# Side-chain swaps in a nanobody against an addiction module antidote protein

The target is an addiction module antidote protein from Pseudomonadota, possibly a single domain of it: MSQVLEDGDNDELIRSLGHIAKAKGMAVVAKDSGLGRESLYKALSPGSQPRFETITKVINALGLKISIHT

The starting nanobody is: QVQLVESGGGVVQPGRSLRLSCAASGSISSSLSVGWYRQAPGKQRELVASINSIDGYINYADSVKGRFTISRDNSKNTMYLQMNSLKPEDTAVYYCYALLLERGPSGQRVLSYYWGQGTQVTVSS

Predicted structure:
């Protein structure tokens, strides 16, 4: 699981998380993730390279889990 | 549960074309993202092409821009990778993926990555 997130090729995951976060409300997600609003916007911007910990905080704040199937 | 099966790989000469297919056993019409990765021997898996289904954005690795085209046919639950002007450096196992937002057994929302088994593409003179 973490291997996929650590490979540095998360642009499409970040793009999708951005859409989900916007639908929930960026201020709410910032509060729930413990990120500043500016930090959240930067982490979810196209082409950003947020740390794994930041991605995890956003996933958790959205009430989501991640699962990998082969 | 969704299963993805790649096909269309093979051995071809440089400059030739191949079309890869990725057939899904379950619906991927509600996927957030679909695409292709590749892995050459001794290298890390790298993105080749992807489609974000929420906004329609299509991403290509710089090394394939202008040569490869990703597409999907929702009526057939299938996505495609058209690979033109193939080069020896395109030699790799190609994997398709789909990212879905699903409900887990306890009702929680789950981001589910589904991966295919891979199809070999070899470009050699």
């Amino acid at each position: 699981m973490s291997q996929v997130l650590e490979d540095g090729d998360n642009d499409e995951l970040i793009r999708s998380l951005g859409h989900i976060a916007k639908a929930k409300g960026m201020a709410v997600v910032a509060k729930d993730s413990g990120l500043g609003r500016e930090s959240l916007y930067k982490a979810l911007s196209p082409g950003s390279q947020p740390r794994f910990e930041t991605i995890t905080k956003v996933i958790n704040a959205l009430g989501l889990k991640i699962s990998i199937h082969t | 549960q969704v299963q993805l099966v790649e096909s269309g790989g093979g051995v071809v000469q440089p400059g030739r074309s191949l079309r890869l297919s990725c057939a899904a056993s379950g619906s991927i019409s509600s996927s957030l993202s679909v695409g292709w990765y590749r892995q050459a021997p001794g290298k890390q898996r790298e993105l080749v092409a992807s489609i974000n289904s929420i906004d329609g954005y299509i991403n290509y690795a710089d090394s394939v821009k202008g040569r490869f085209t990703i597409s999907r046919d929702n009526s057939k639950n299938t996505m495609y990778l058209q690979m033109n002007s193939l080069k020896p450096e395109d030699t790799a196992v190609y994997y398709c993926y789909a990212l879905l937002l699903e409900r887990g057994p306890s009702g929680q929302r789950v981001l589910s990555y589904y991966w295919g088994q891979g199809t070999q593409v070899t470009v050699s003179s």

Numbering runs sequentially along each chain, not by an antibody scheme. None of these binders has been made or assayed; all structures and binding effects are predictions.

The site combines a helix and a strand. The helix presents target E12, R15, S16 and H19, mostly to the binder's CDR2. The strand, target K65 to H69, pairs backbone to backbone with binder R109, L111, Y113 and W115, which run from CDR3 into the framework. Each design is compared with the parent sequence, meaning the best one so far.

## R109K/S112W/Y113W

This combination is predicted to leave binding about the same, and the parent sequence stays. K109 keeps its backbone pairing with target K65 but loses the hydrogen bond that arginine makes to the backbone of target L62. W112 lies against target S67 and H69, while W113 gives up target I66 and reaches V4, L5 and L13. Gains and losses may cancel, but we cannot separate them.

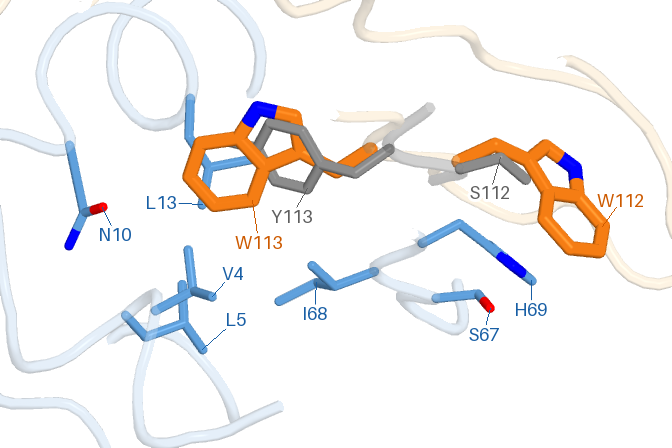
Y113W and S112W with target V4, L5, L13, S67, I68 and H69, with old side chains in gray, new ones in orange and target residues in blue. These views use one predicted model apiece and draw its polar contacts as dashes; some don't hold up in repeat predictions, and the text doesn't count them.

## I51V

I51V is predicted to be harmless, though it offers no gain and is not kept. Neither side chain at this CDR2 position makes steady contact with the target, and valine preserves the branched, nonpolar character of isoleucine.

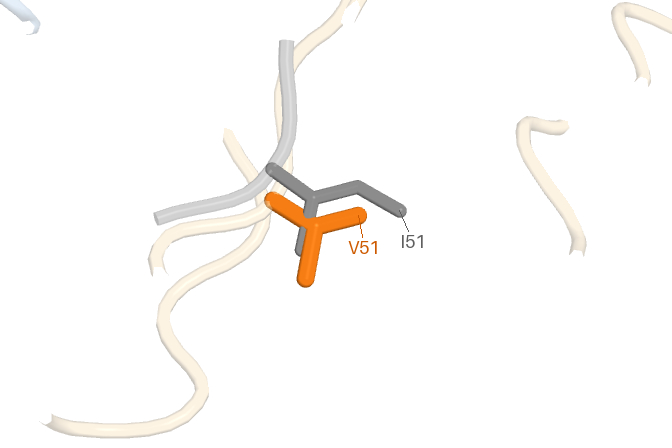
I51V, with no target residue near enough to draw.

## D55R/S112T/Y114S

The modelled interaction gets weaker, and the design is dropped. In the parent sequence, D55 forms a salt bridge with target R15 and a hydrogen bond with H19, and binder Y114 rests on target H69. The variant has no reliable docked structure. Placing arginine beside arginine is an obvious suspect, but the other swaps could contribute.

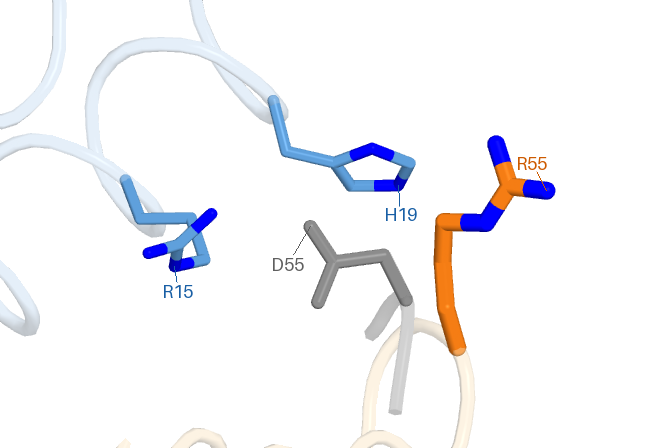
D55R with target R15 and H19.

## Y113D

Y113D alone brings a large predicted loss and is discarded. The tyrosine covers target I66 and I68 while its backbone pairs with S67 and H69. With aspartate the complex cannot be modelled confidently, probably because a short, charged group is a poor partner for that hydrophobic surface. Tryptophan, tolerated here alongside other swaps, retains a broad aromatic face.

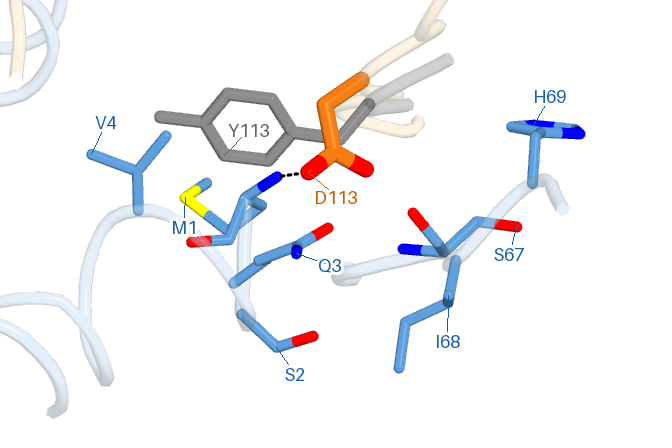
Y113D with target V4, S67, I68 and H69.

## Y57H

Predicted binding is essentially unchanged by Y57H, so the parent sequence stands. Histidine lies against target R15 as tyrosine does, suggesting that a smaller flat ring serves equally well in this part of CDR2.

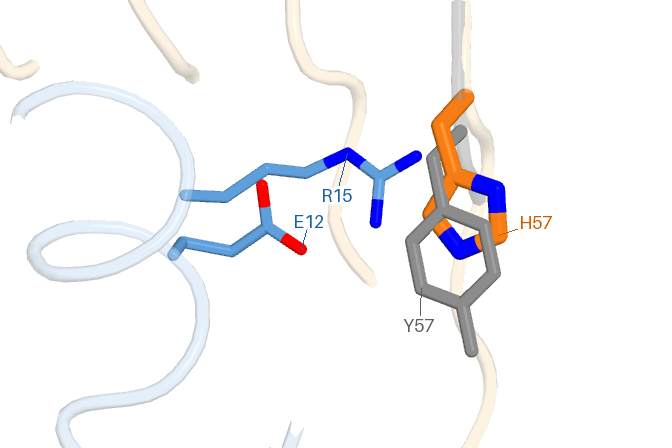
Y57H with target E12 and R15.

## I54F/R109K/Y114Q

This design is a poorer predicted binder and is set aside. F54 adds target I20 to its contacts with S16 and H19, but K109 again lacks the bond to target L62, and Q114 no longer holds target H69. The strand pairing also frays: binder Y113 loses its backbone bond to target S67 and its packing on I68, and binder W115 loses its bond to target H69. That fraying could explain the result, though no single swap can be blamed.

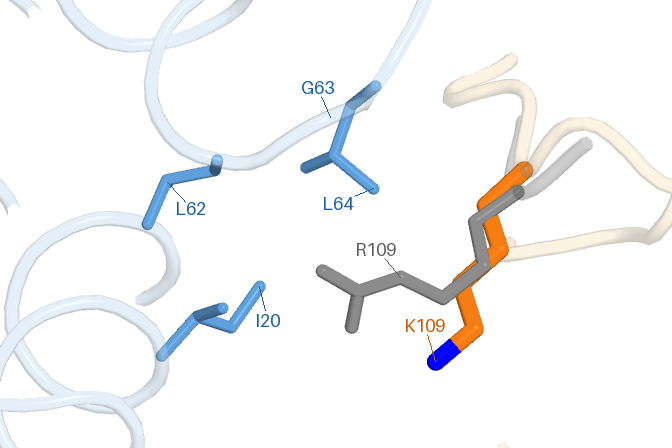
R109K with target I20, L62, G63 and L64.

## Y97E

Y97E is predicted to boost binding and joins the parent sequence. The tyrosine, at the base of CDR3, only grazes target E12, and the glutamate has no persistent target contact. The contacts do not explain this gain.

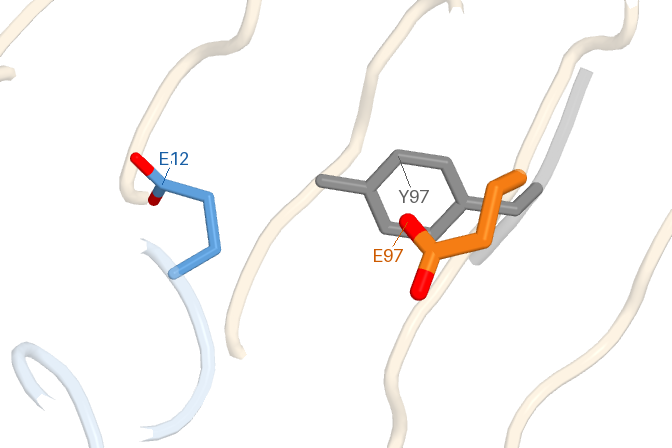
Y97E with target E12.

## Y57K

Y57K is predicted to diminish binding and is not kept. It replaces the ring lying against target R15 with a positive charge close to that arginine. Repulsion and lost packing are the likely costs, consistent with the tolerance of histidine, which keeps a ring and is usually uncharged.

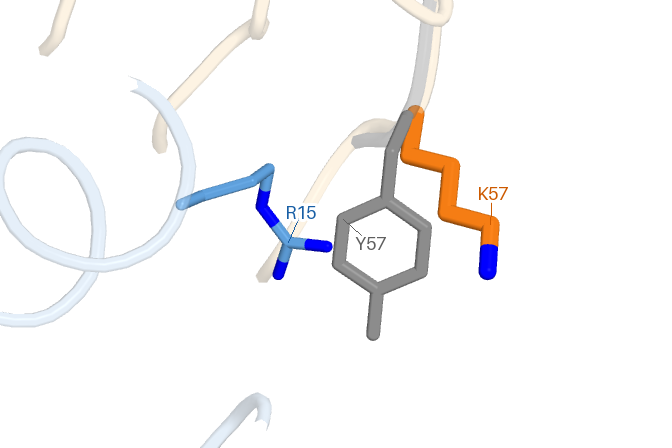
Y57K with target R15.

## L101F

The modelled interaction gets much weaker with L101F, so leucine stays. This CDR3 leucine just brushes target L64, whereas phenylalanine packs against it. Meanwhile, binder R109 loses its hydrogen bond to target L62, and binder L47 its packing on target D9. The bulkier ring may disturb how the loop sits; an added hydrophobic contact need not mean a better interface.

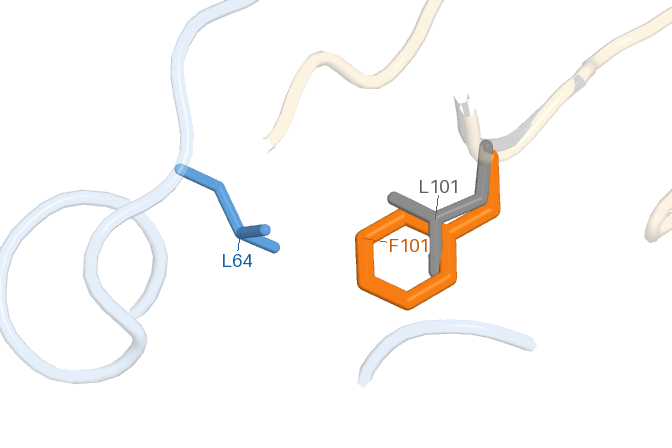
L101F with target L64.

## I51T

I51T is a predicted loss and is dropped. Isoleucine makes only glancing contact with target E12, and threonine makes no steady contact. Since the similarly sized valine was tolerated in an earlier parent sequence, I suspect the polar hydroxyl unsettles the nanobody's own packing beneath CDR2.

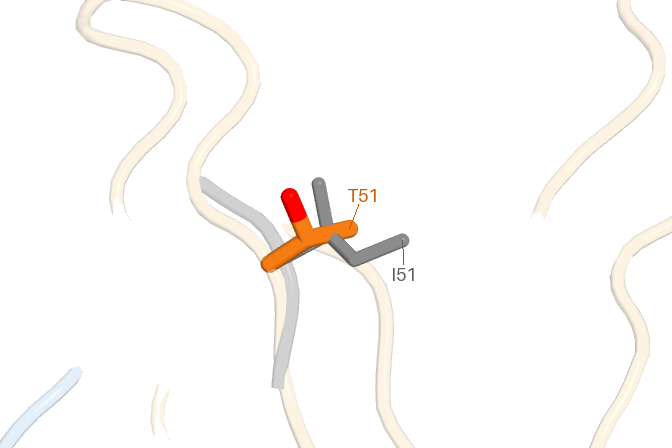
I51T, with no target residue within drawing range.

## V110Y

V110Y gives a better predicted binder and is carried forward with Y97E. Valine touches target K65, I66 and S67, while tyrosine packs on K65 alone. Next to it along the strand, binder S112 gains a hydrogen bond to target S67, although binder L47 loses its packing on target D9. An aromatic ring suits the long aliphatic stem of lysine, and that fit or the new bond may account for the gain.

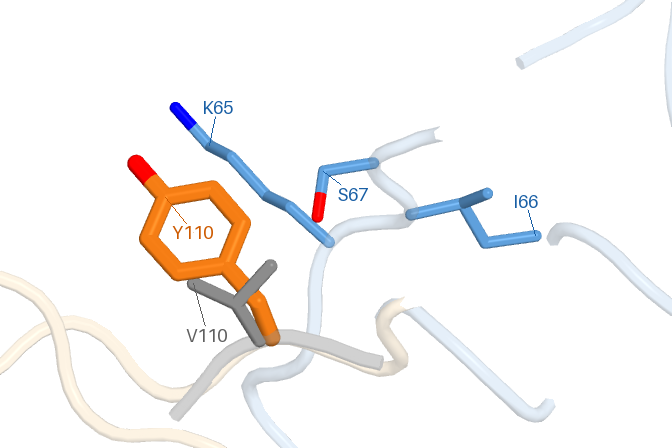
V110Y with target K65, I66 and S67.

## L111P

L111P is predicted to be very harmful and is discarded. The leucine packs against target L64 and I66, and its backbone bonds to K65 and S67. No dependable pose emerges for the variant. Proline lacks an amide hydrogen and restricts the backbone, so it probably breaks the strand pairing as well as sacrificing the leucine's packing.

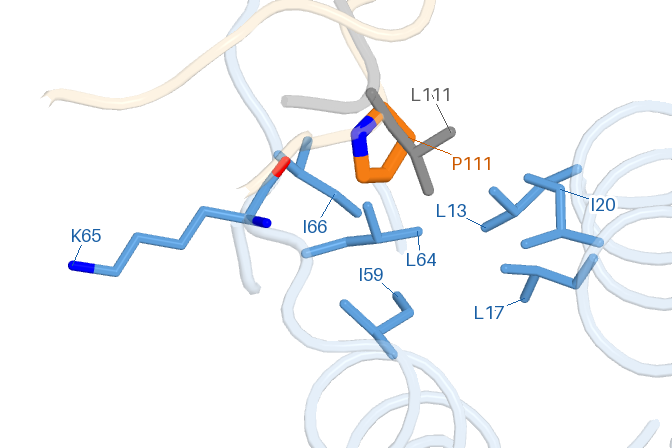
L111P laid onto the earlier design's pose, with target I59, L64, K65 and I66.

## S30N

S30N makes no appreciable difference to predicted binding and is not adopted. Neither residue at this CDR1 position engages the target steadily. A hydrogen bond appears between binder N52 and target E12, without evident benefit.

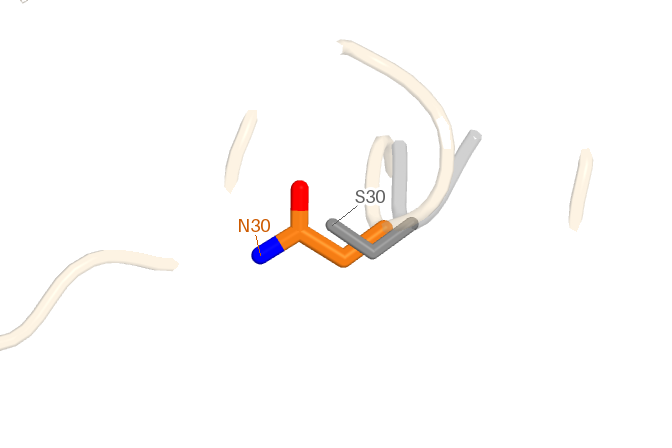
S30N, with no target residue close enough to show.

## N59A

Trimming N59 to alanine is predicted to be harmless, and the parent sequence is unchanged. The CDR2 asparagine only skims target D11 and E12, so in this background there seems little to lose.

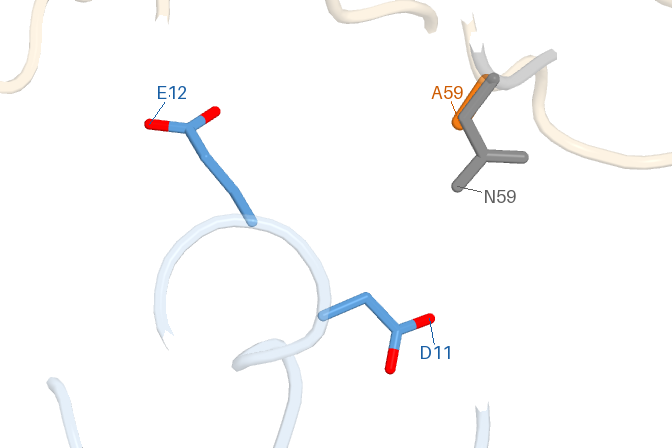
N59A with target D11 and E12.

## L101G

With L101G the modelled interaction gets weaker, and the swap is dropped. The faint contact with target L64 disappears, and binder N52 gains a bond to target E12. Both glycine and phenylalanine do worse than leucine, which suggests that a medium-sized side chain here helps shape CDR3 despite contributing little direct contact.

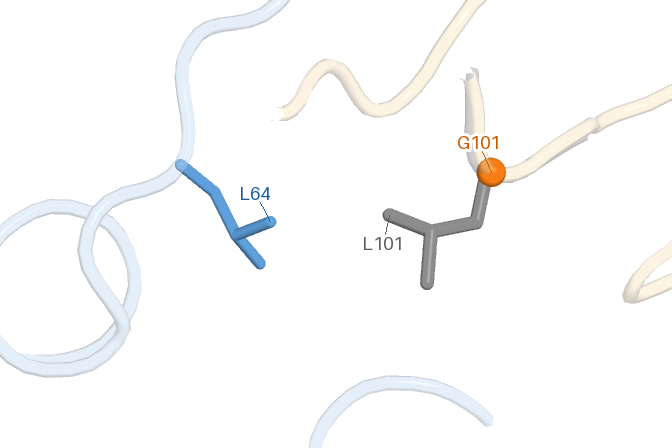
L101G with target L64.

## I28T/S33N/S106G

Together these swaps are predicted to boost binding, and all three enter the parent sequence. Positions 28 in CDR1 and 106 in CDR3 have no steady target contact before or after. N33 packs against target E12, which serine hardly reaches. Binder L47 also packs on that glutamate and binder N59 hydrogen-bonds to it, while L47 loses its backbone bond to target D9. A closer fit around target E12 is a plausible explanation, but none of the swaps is tested alone.

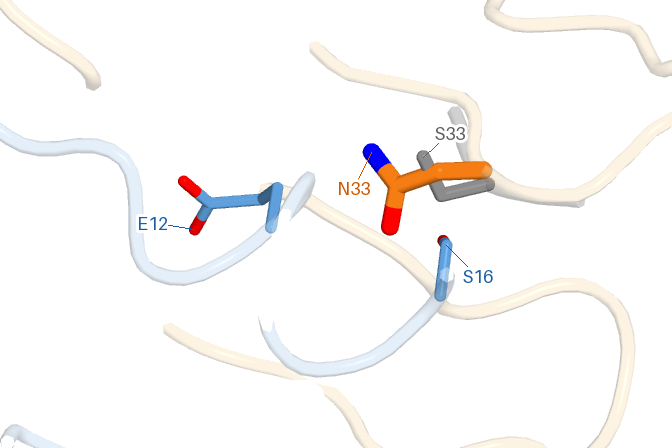
S33N with target E12 and S16.

## Y57H in the updated parent sequence

Y57H again leaves predicted binding about level and is not taken up. Histidine keeps the contact with target R15, so the two rings appear interchangeable in this background too.

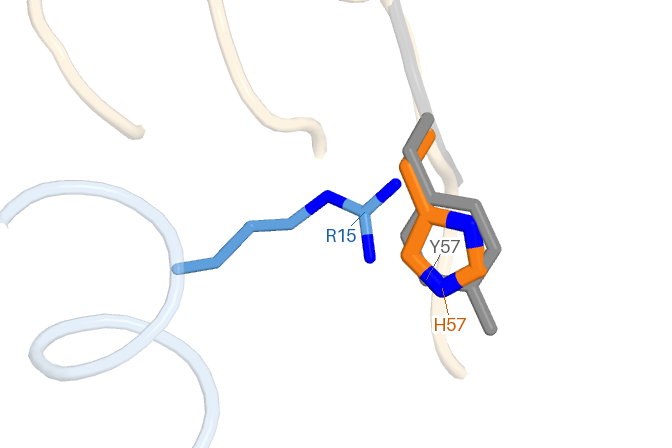
Y57H with target R15.

## D55Y

D55Y is predicted to diminish binding sharply, so aspartate stays. The salt bridge to target R15 and the hydrogen bond to H19 both go, leaving the tyrosine in marginal contact with H19. Binder L47 and S50 also let go of target E12. Binder Y37 picks up target D9, but binder E97 now sits near that like charge. This single swap suggests that the small acid anchors CDR2 on the helix, and it fits the earlier loss in the design containing D55R.

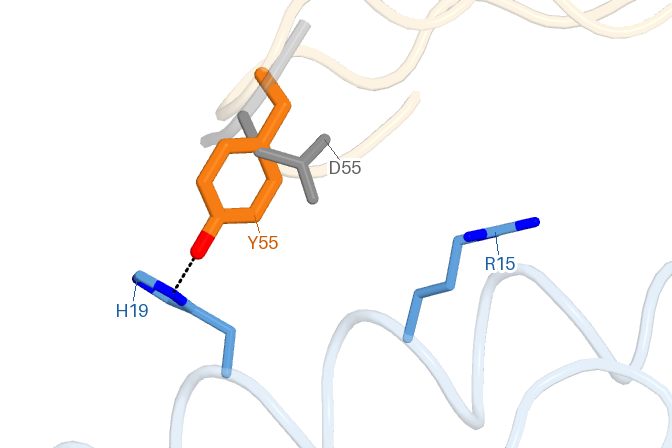
D55Y with target R15 and H19.

## L32Y/L111Y/Y114N

This design is a far poorer predicted binder and is not kept. In the parent sequence, L32 rests on target S16, L111 fits against target I59, L64 and I66, and Y114 covers target H69. The variant's placement is too uncertain to read contacts from. Tyrosine may be too large at binder position 111, but either accompanying swap could also be responsible.

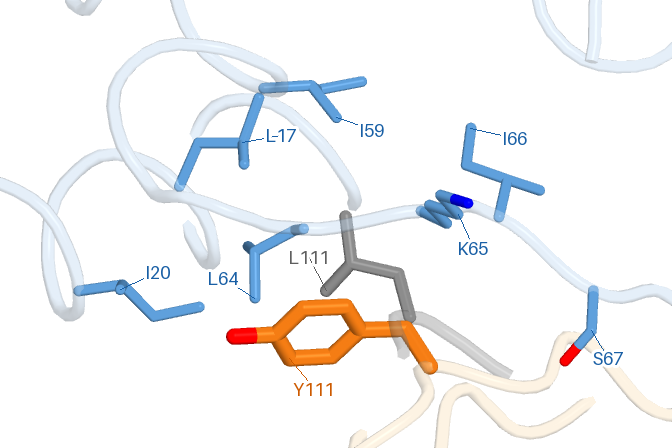
L111Y laid onto the earlier design's pose, with target L17, I20, I59, L64 and I66.

## The resulting nanobody

The best design overall carries I28T/S33N/Y97E/S106G/V110Y. It is a far better predicted binder than the starting nanobody, and its interface is modelled with confidence.

Its sequence is: QVQLVESGGGVVQPGRSLRLSCAASGSTSSSLNVGWYRQAPGKQRELVASINSIDGYINYADSVKGRFTISRDNSKNTMYLQMNSLKPEDTAVYYCEALLLERGPGGQRYLSYYWGQGTQVTVSS

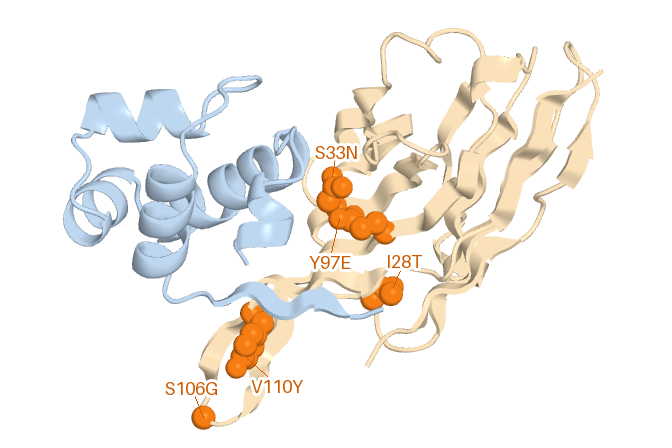
The whole final complex, with the target in pale blue, the binder in pale orange and side chains that differ from the start as orange spheres.

## What this target wants from a binder

Along the target's K65 to H69 strand, the predictions favor unbroken backbone pairing through binder positions 109, 111, 113 and 115. They favor leucine at 111 against target I59, L64 and I66, an aromatic at 113 over target V4, I66 and I68, and tyrosine at 110 against target K65. Binder Y114 seems worth keeping on target H69, although its replacements all come in combination with other swaps.

On the helix, the predictions favor aspartate at binder position 55 for target R15 and H19, and tyrosine or histidine at 57 against target R15. The best model surrounds target E12 with binder N33, L47, S50 and N59, mostly small polar side chains. Among positions with little direct contact, the preferences are a branched nonpolar residue at 51, leucine at 101 and, for reasons the contacts leave open, glutamate over tyrosine at 97.

The predictions argue against positive charge beside target R15, tyrosine in place of binder D55, proline at 111, aspartate at 113, threonine at 51, and either phenylalanine or glycine at 101.